# Fitting a Helical Minibinder to Translation Initiation Factor IF-1

This site on translation initiation factor IF-1 posed a problem of mixed chemistry. Its strands and loops placed aliphatic side chains among acidic groups and exposed backbone, so a binder had to cover nonpolar surface without stranding polar atoms away from water.

Target sequence: MPKNDEIAVEGTVTEALPNAMFKVKIDEQHEVLAILSGRIRMNFVRIVPGDKVRVVLSPYDLTRGRITWRVKG

Starting minibinder, 90 residues: SQLELAEKLVSAAKRFIADKKRSAEWLVTQIIQILFIAIRNLKRSRRFIRRLKRKKRRLEKEGPRMTREEAEEVGREVVEILEEEIKKMQ

This is the structural model for those sequences.
């Protein structure tokens, strides 16, 4: 769950980038750059383009966040 | 809650405006993101949403040419709109 001052959004992964970074499309005009959360990484969850994910946005840069949950289809 | 979200957006906007080390372009991008999140997630009056959409369109159109000072002014206007709405929620 996000911390008290964090904002979460849902989106679709559009691109996997080096160093476990991902582009996540929130809508047609809005995209965030996200890393995997420590929990996702520790459990070896594979995130691929097309996955629907929950991203917790950085309070210091709302164009960046971390993927905390993969939404099952 | 919607009140909590609105408060988080105001806090973020104020923090971004105060971060003078960042470029005008960076600030414009952050305020656009605040507006996008607000428009998508705050279930408020049509008039309120229209005010936010107008600010977003202005930033999208004029943002590439804004000075830092101009971007800060629009950011403060967005904060005022959100703060007015927060008062209505309380």
């Amino acid at each position: 769950m996000p911390k008290n001052d964090e904002i979460a959004v849902e989106g679709t992964v559009t691109e996997a980038l080096p160093n476990a970074m991902f582009k996540v499309k929130i809508d047609e005009q809005h995209e965030v750059l996200a890393i995997l959360s420590g929990r996702i990484r520790m459990n070896f969850v594979r995130i691929v383009p097309g996955d629907k994910v929950r991203v917790v946005l950085s309070p210091y840069d709302l164009t960046r966040g971390r993927i905390t949950w993969r939404v099952k289809g | 809650s919607q009140l909590e979200l609105a408060e988080k957006l105001v806090s973020a906007a104020k923090r971004f405006i105060a971060d003078k080390k960042r470029s005008a372009e960076w600030l414009v991008t952050q305020i656009i993101q605040i507006l996008f999140i607000a428009i998508r997630n705050l279930k408020r009056s049509r008039r309120f949403i229209r005010r936010l959409k107008r600010k977003k369109r202005r930033l999208e159109k004029e943002g590439p040419r804004m000075t830092r000072e101009e971007a800060e002014e629009v950011g403060r206007e967005v904060v005022e709109i959100l703060e007015e709405e927060i008062k209505k929620m309380q």

All structures and binding effects described here were computed rather than measured. At the start, binder helix 1 lay against target Asp5, Ile7 and Tyr60, while helix 2 reached from target Leu62 to Ile26 and His30. Each trial was compared with the parent sequence, the best design up to that point.

## Trial 1: I37V

Binder Ile37, in helix 2, rested against target Ile7. I37V is best thought of as a downgrade to predicted binding, and it was dropped. Valine only grazed target Ile7, Val9 and Leu57, suggesting that it was too short in this background.

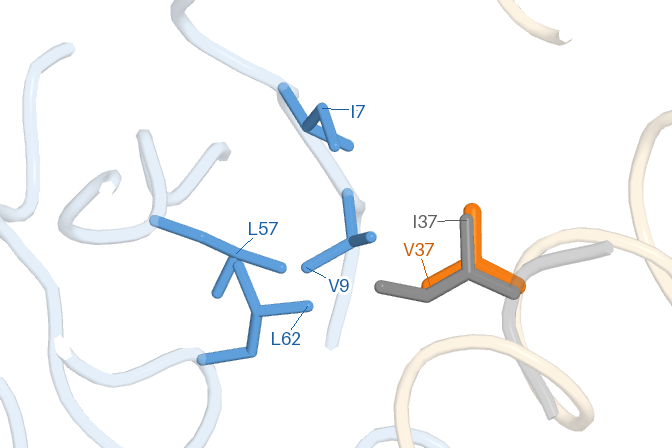
I37V near target Ile7, Val9 and Leu57, with the old side chain gray, the new one orange and target residues blue. Here and below, any dashes link polar atoms that lie close in one sampled model; the discussion ignores those that don't recur across predictions.

## Trial 2: R40F+K56S

Binder Arg40 (helix 2) hydrogen-bonded to the backbone of target Ile26, and Lys56 (helix 3) touched target His30. With R40F+K56S, modelled binding went down, so the parent sequence stood. Phe40 met target Asp27, Ser56 had no lasting partner, and binder Ile37 shifted from target Ile7 to Val9. Either mutation could have been responsible.

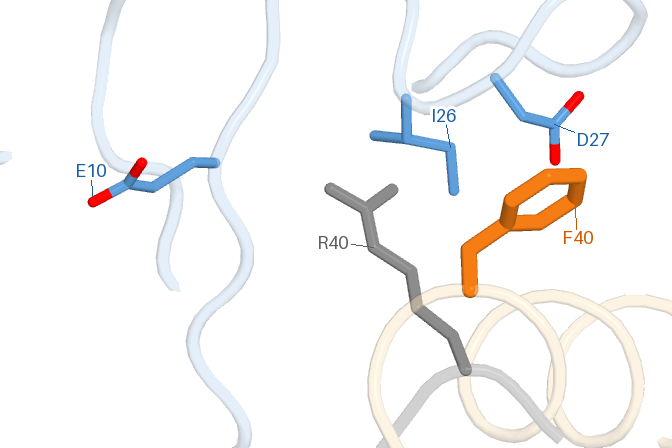
R40F beside target Glu10, Ile26 and Asp27.

## Trial 3: S11R

Binder Ser11, in helix 1, made no persistent contact. With S11R included, the binder was predicted to outbind the parent sequence, and the mutation was kept. Arg11 formed a salt bridge with target Asp5, as did binder Arg15. This attraction apparently outweighed repulsion from nearby target Lys3.

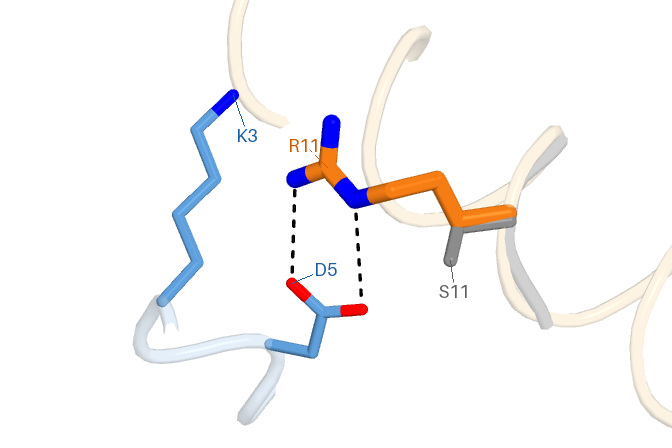
S11R with target Lys3 and Asp5.

## Trial 4: K8Y+W26I

Binder Lys8 (helix 1) lay across target Asp5 and Ile7 and hydrogen-bonded to the Glu6 backbone. Binder Trp26 (helix 2) brushed target Tyr60 and Asp61. As a result of K8Y+W26I, much predicted affinity was lost, and the pair was discarded. The variant could not be placed reliably on the target, leaving no contacts to explain the loss.

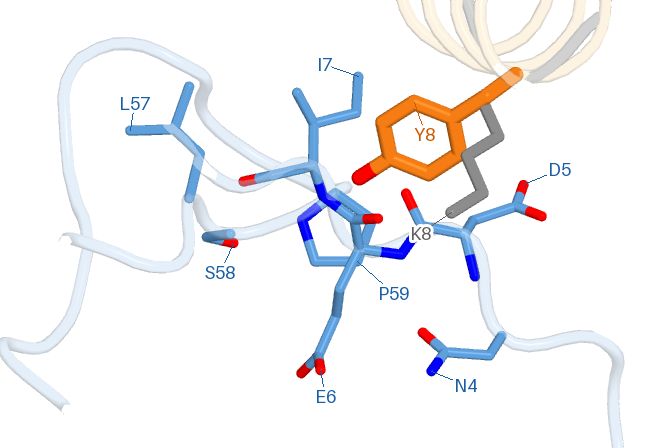
K8Y, overlaid on the earlier design's pose, near target Asp5, Glu6 and Ile7.

## Trial 5: K8E

K8E reversed the charge of the same binder lysine, beside target Asp5 and Ile7. It amounted to a downgrade in computed binding and was not retained. Glu8 still touched both residues, but binder Arg15 lost its salt bridge to target Asp5. Repulsion between the new carboxylate and that aspartate was the likely cause.

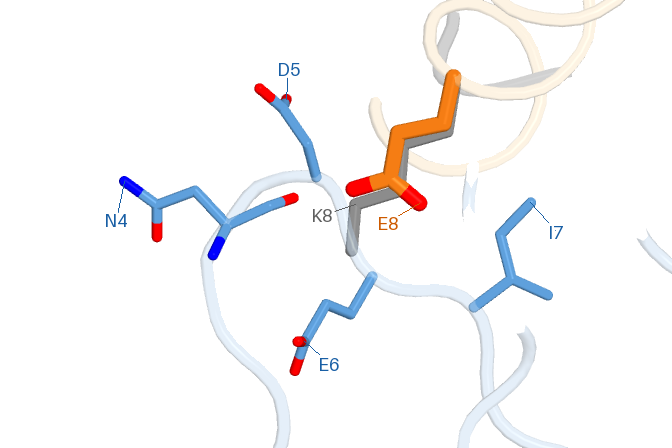
K8E beside target Asp5, Glu6 and Ile7.

## Trial 6: F36I+N41Y

In binder helix 2, Phe36 covered target Ile26, Asp27 and His30, while Asn41 had no regular partner. Predicted binding went up with F36I+N41Y, and both were carried forward.

Ile36 kept the phenylalanine's partners, and Tyr41 lay on target Val9 and hydrogen-bonded to the Glu10 backbone. Binder Ile37 also reached that valine, and binder Arg40 that backbone. Fuller engagement of the strand probably helped, although neither mutation was tested alone.

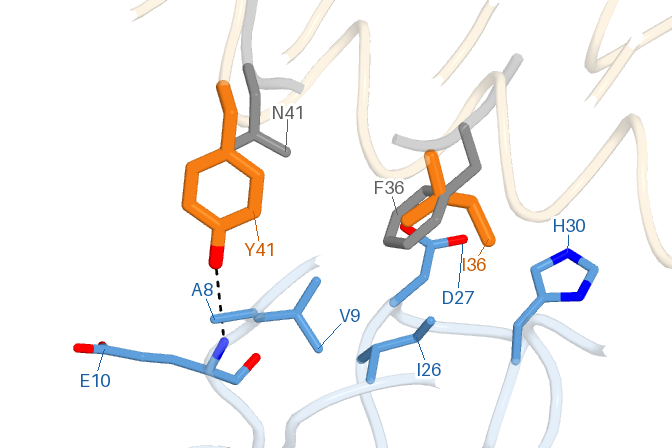
F36I+N41Y with target Val9, Glu10, Ile26, Asp27 and His30.

## Trial 7: F16A+Q33I

Binder Phe16 (helix 1) touched target Pro59, Tyr60 and Leu62. Binder Gln33 (helix 2) contacted target Leu62 and Thr63, hydrogen-bonding to the leucine's backbone. Carrying F16A+Q33I, the binder was expected to outbind the parent sequence, and both were adopted.

Ala16 lost touch with the target, while Ile33 packed against target Ile26, Leu62 and Thr63. Binder Trp26 and Thr29 settled against target Asp61 and Thr63, respectively, and binder Arg15 regained its salt bridge. Closer packing of helix 2 may have outweighed the missing ring and hydrogen bond.

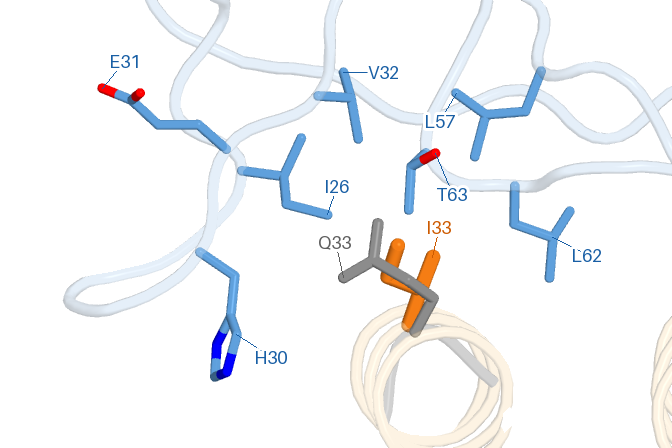
Q33I among target Ile26, Leu62 and Thr63.

## Trial 8: L5F+I32R

Binder Leu5 (helix 1) grazed target Ile7, and Ile32 (helix 2) leaned on target His30. L5F+I32R counted as a predicted downgrade and was set aside. Phe5 packed against target Ile7, and Arg32 added a hydrogen bond to target Gln29. However, binder Lys8, Thr29 and Ile36 all lost packing, so the larger side chains may have unsettled the fit.

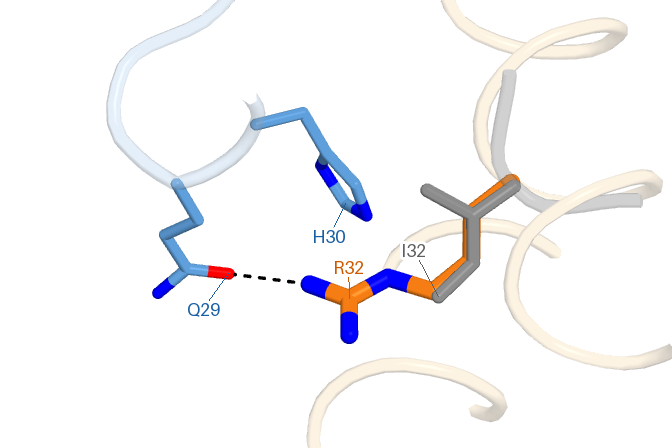
I32R beside target Gln29 and His30.

## Trial 9: L5R+I36F

Binder Leu5 lay at the edge of target Ile7, and binder Ile36 contacted target Ile26, Asp27 and His30. Computed binding fell with L5R+I36F, and neither was kept. Arg5 hydrogen-bonded to the backbone of target Ala8, but Phe36 missed target His30 and binder Ile33 left target Ile26. The restored ring perhaps suited the remodelled helix less well, though Arg5 could also have contributed.

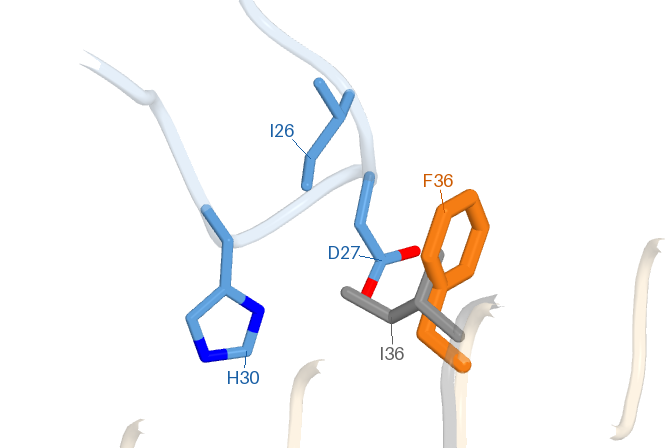
I36F with target Ile26, Asp27 and His30.

## Trial 10: R11L+I34W

Binder Arg11 paired with target Asp5, and Ile34 (helix 2) touched target Leu62. With R11L+I34W, the binder was predicted to underperform the parent sequence, which was retained. Trp34 still met target Leu62, but Leu11 scarcely reached the aspartate. Loss of the salt bridge was a plausible cause, consistent with trial 3, although tryptophan's bulk may have added to it.

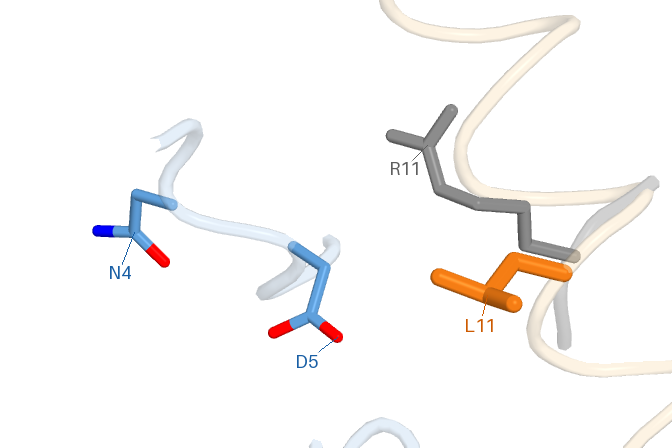
R11L near target Asn4 and Asp5.

## Trial 11: I36P

I36P replaced the helix 2 isoleucine that spanned target Ile26, Asp27 and His30. As a result, modelled affinity was lost, and the mutation was rejected. Pro36 touched only the aspartate, and binder Trp26, Ile33 and Arg40 also lost contacts. Proline lacks the amide hydrogen that a helix uses for backbone bonding, so it probably distorted this one.

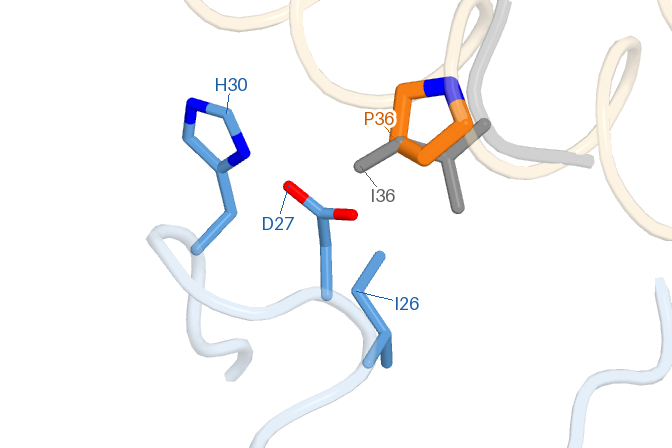
I36P beside target Ile26, Asp27 and His30.

## Trial 12: I37V+R40M

Binder Ile37 now covered target Ile7 and Val9, and binder Arg40 hydrogen-bonded to the target backbone at Glu10 and Ile26. I37V+R40M was neutral for predicted binding and was not adopted. Met40 lost those bonds, while Val37 held both partners, unlike its loose fit in trial 1. The cost of valine apparently depended on the surrounding sequence.

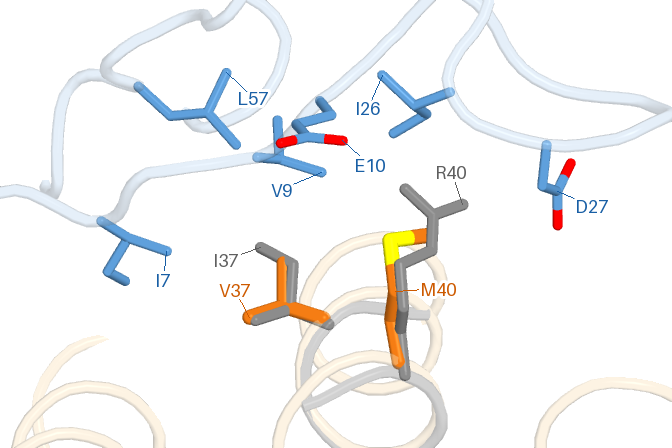
I37V+R40M with target Ile7, Val9, Glu10 and Ile26.

## Trial 13: Q30R+I33F

In binder helix 2, Gln30 hydrogen-bonded to target Asp61 and the Leu62 backbone, while Ile33 contacted target Ile26, Leu62 and Thr63. Predicted binding dropped sharply with Q30R+I33F, and both were discarded.

Arg30 formed a salt bridge with target Asp61, and Phe33 additionally reached target His30 and Val32. Yet the backbone bond disappeared, and binder Leu9, Trp26 and Thr29 lost packing. The ring may have wedged the surfaces apart, although its effect was not separated from the arginine's.

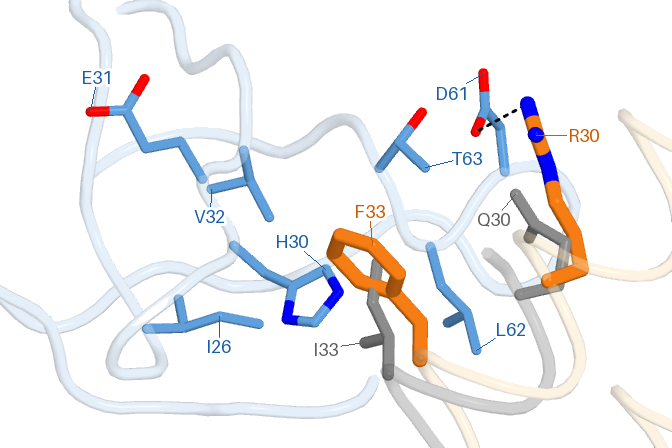
Q30R+I33F among target Ile26, His30, Val32, Asp61 and Leu62.

## Trial 14: I32E+I36S

Binder Ile32 and Ile36 both touched target His30, the latter also meeting target Ile26 and Asp27. With I32E+I36S, the binder was expected to track the parent sequence closely, and did not replace it. Glu32 hydrogen-bonded to target His30, and Ser36 to target Asp27. Polar contacts seemingly compensated for lost packing.

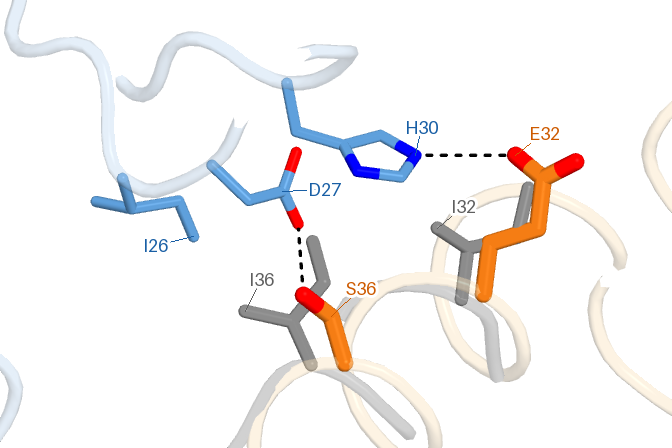
I32E+I36S with target Ile26, Asp27 and His30.

## Trial 15: Q30V+I32S

Binder Gln30 bonded to target Asp61 and Leu62, and binder Ile32 rested on target His30. After Q30V+I32S, computed affinity was neither gained nor lost, and the parent sequence stayed. Val30 packed against target Leu62, and Ser32 remained on the histidine. A new salt bridge from binder Arg22 to target Asp61 may have offset the missing hydrogen bonds.

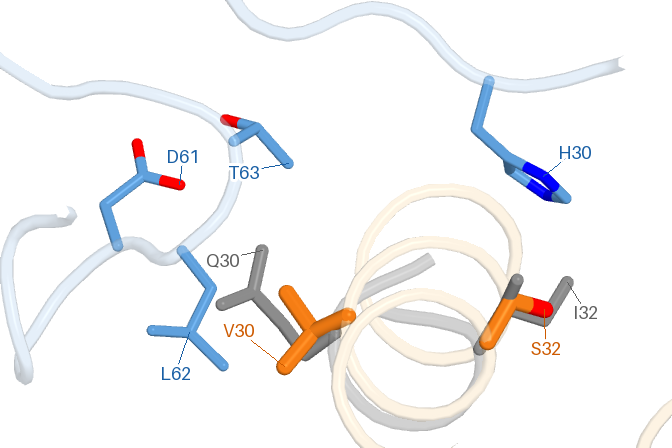
Q30V+I32S near target His30, Asp61 and Leu62.

## Trial 16: A12I+R40V

Binder Ala12 (helix 1) lightly touched target Ile7, Pro59 and Leu62, while binder Arg40 bonded to target backbone. A12I+R40V was a neutral change in the predictions and was left out. Ile12 packed against the alanine's neighbours and target Asp5, whereas Val40 disengaged. A gain and a loss may have cancelled, or both may have been small.

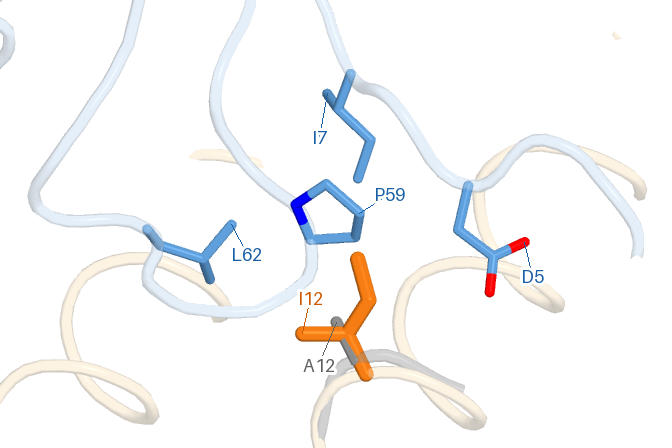
A12I among target Asp5, Ile7, Pro59 and Leu62.

## Trial 17: R15W

Binder Arg15 (helix 1) paired with target Asp5, bonded to the target's Pro59 backbone and lay against its Pro59 and Tyr60. Modelled binding stayed put with R15W, so arginine remained. Trp15 packed against target Met1 and Tyr60, perhaps trading polar interactions for buried surface of similar value.

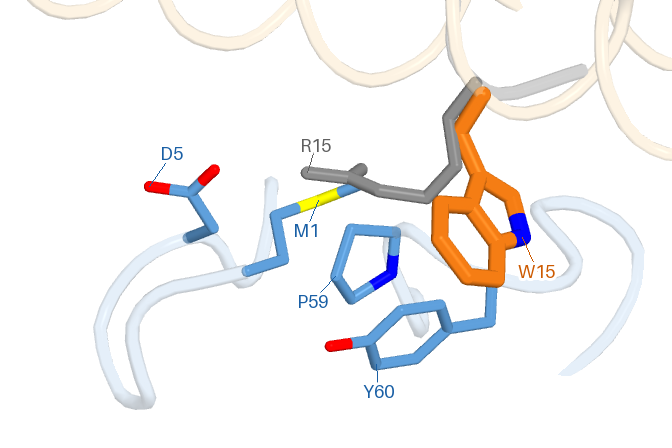
R15W with target Met1, Asp5, Pro59 and Tyr60.

## Trial 18: K53R+E60L

In binder helix 3, Lys53 had no stable contact, while Glu60 touched target His30 near the like-charged target Asp27. With K53R+E60L, the binder was predicted to roughly match the parent sequence, and neither was kept. Arg53 stayed unengaged, and Leu60 only skimmed target Gln29 and His30. Relief of repulsion may have balanced the looser packing.

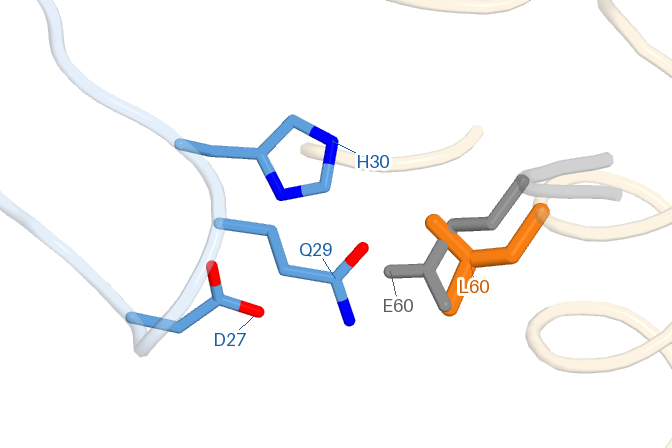
E60L near target Asp27, Gln29 and His30.

## The Best Design

The best design came from trial 7 and carried S11R+F16A+Q33I+F36I+N41Y. It was predicted to bind far better than the start, with a confidently modelled interface.

Final sequence: SQLELAEKLVRAAKRAIADKKRSAEWLVTQIIIILIIAIRYLKRSRRFIRRLKRKKRRLEKEGPRMTREEAEEVGREVVEILEEEIKKMQ

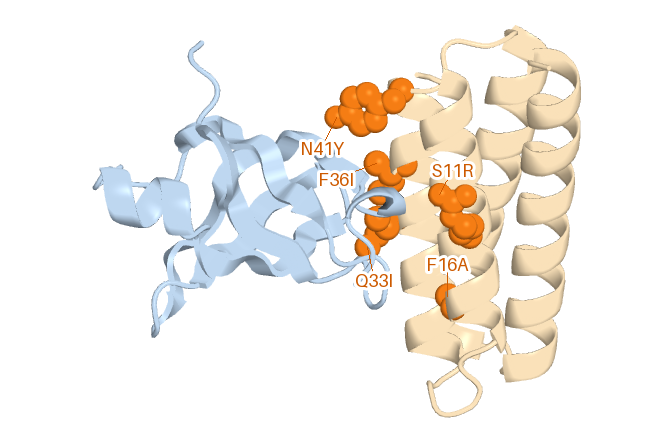
The final complex, with the target pale blue, the binder pale orange and side chains that differ from the start as orange spheres.

## What IF-1 Wants from a Binder

The predictions favored an aliphatic face on binder helix 2, with Ile33, Ile34 and Ile37 covering target Ile7, Val9, Ile26 and Leu62. Binder Tyr41, introduced together with Ile36, extended this face to target Val9 and the Glu10 backbone. On helix 1, they favored positive charge at Lys8 and Arg11, beside target Asp5.

Binder positions 15, 30, 32, 36 and 40 accepted some changes of chemistry, often where replacement contacts formed, although most were varied in pairs. The predictions disfavored an acid at binder position 8 and proline at 36. The largest predicted losses came from K8Y+W26I and Q30R+I33F, and the latter showed that a new salt bridge and a larger ring could accompany a poorer overall fit.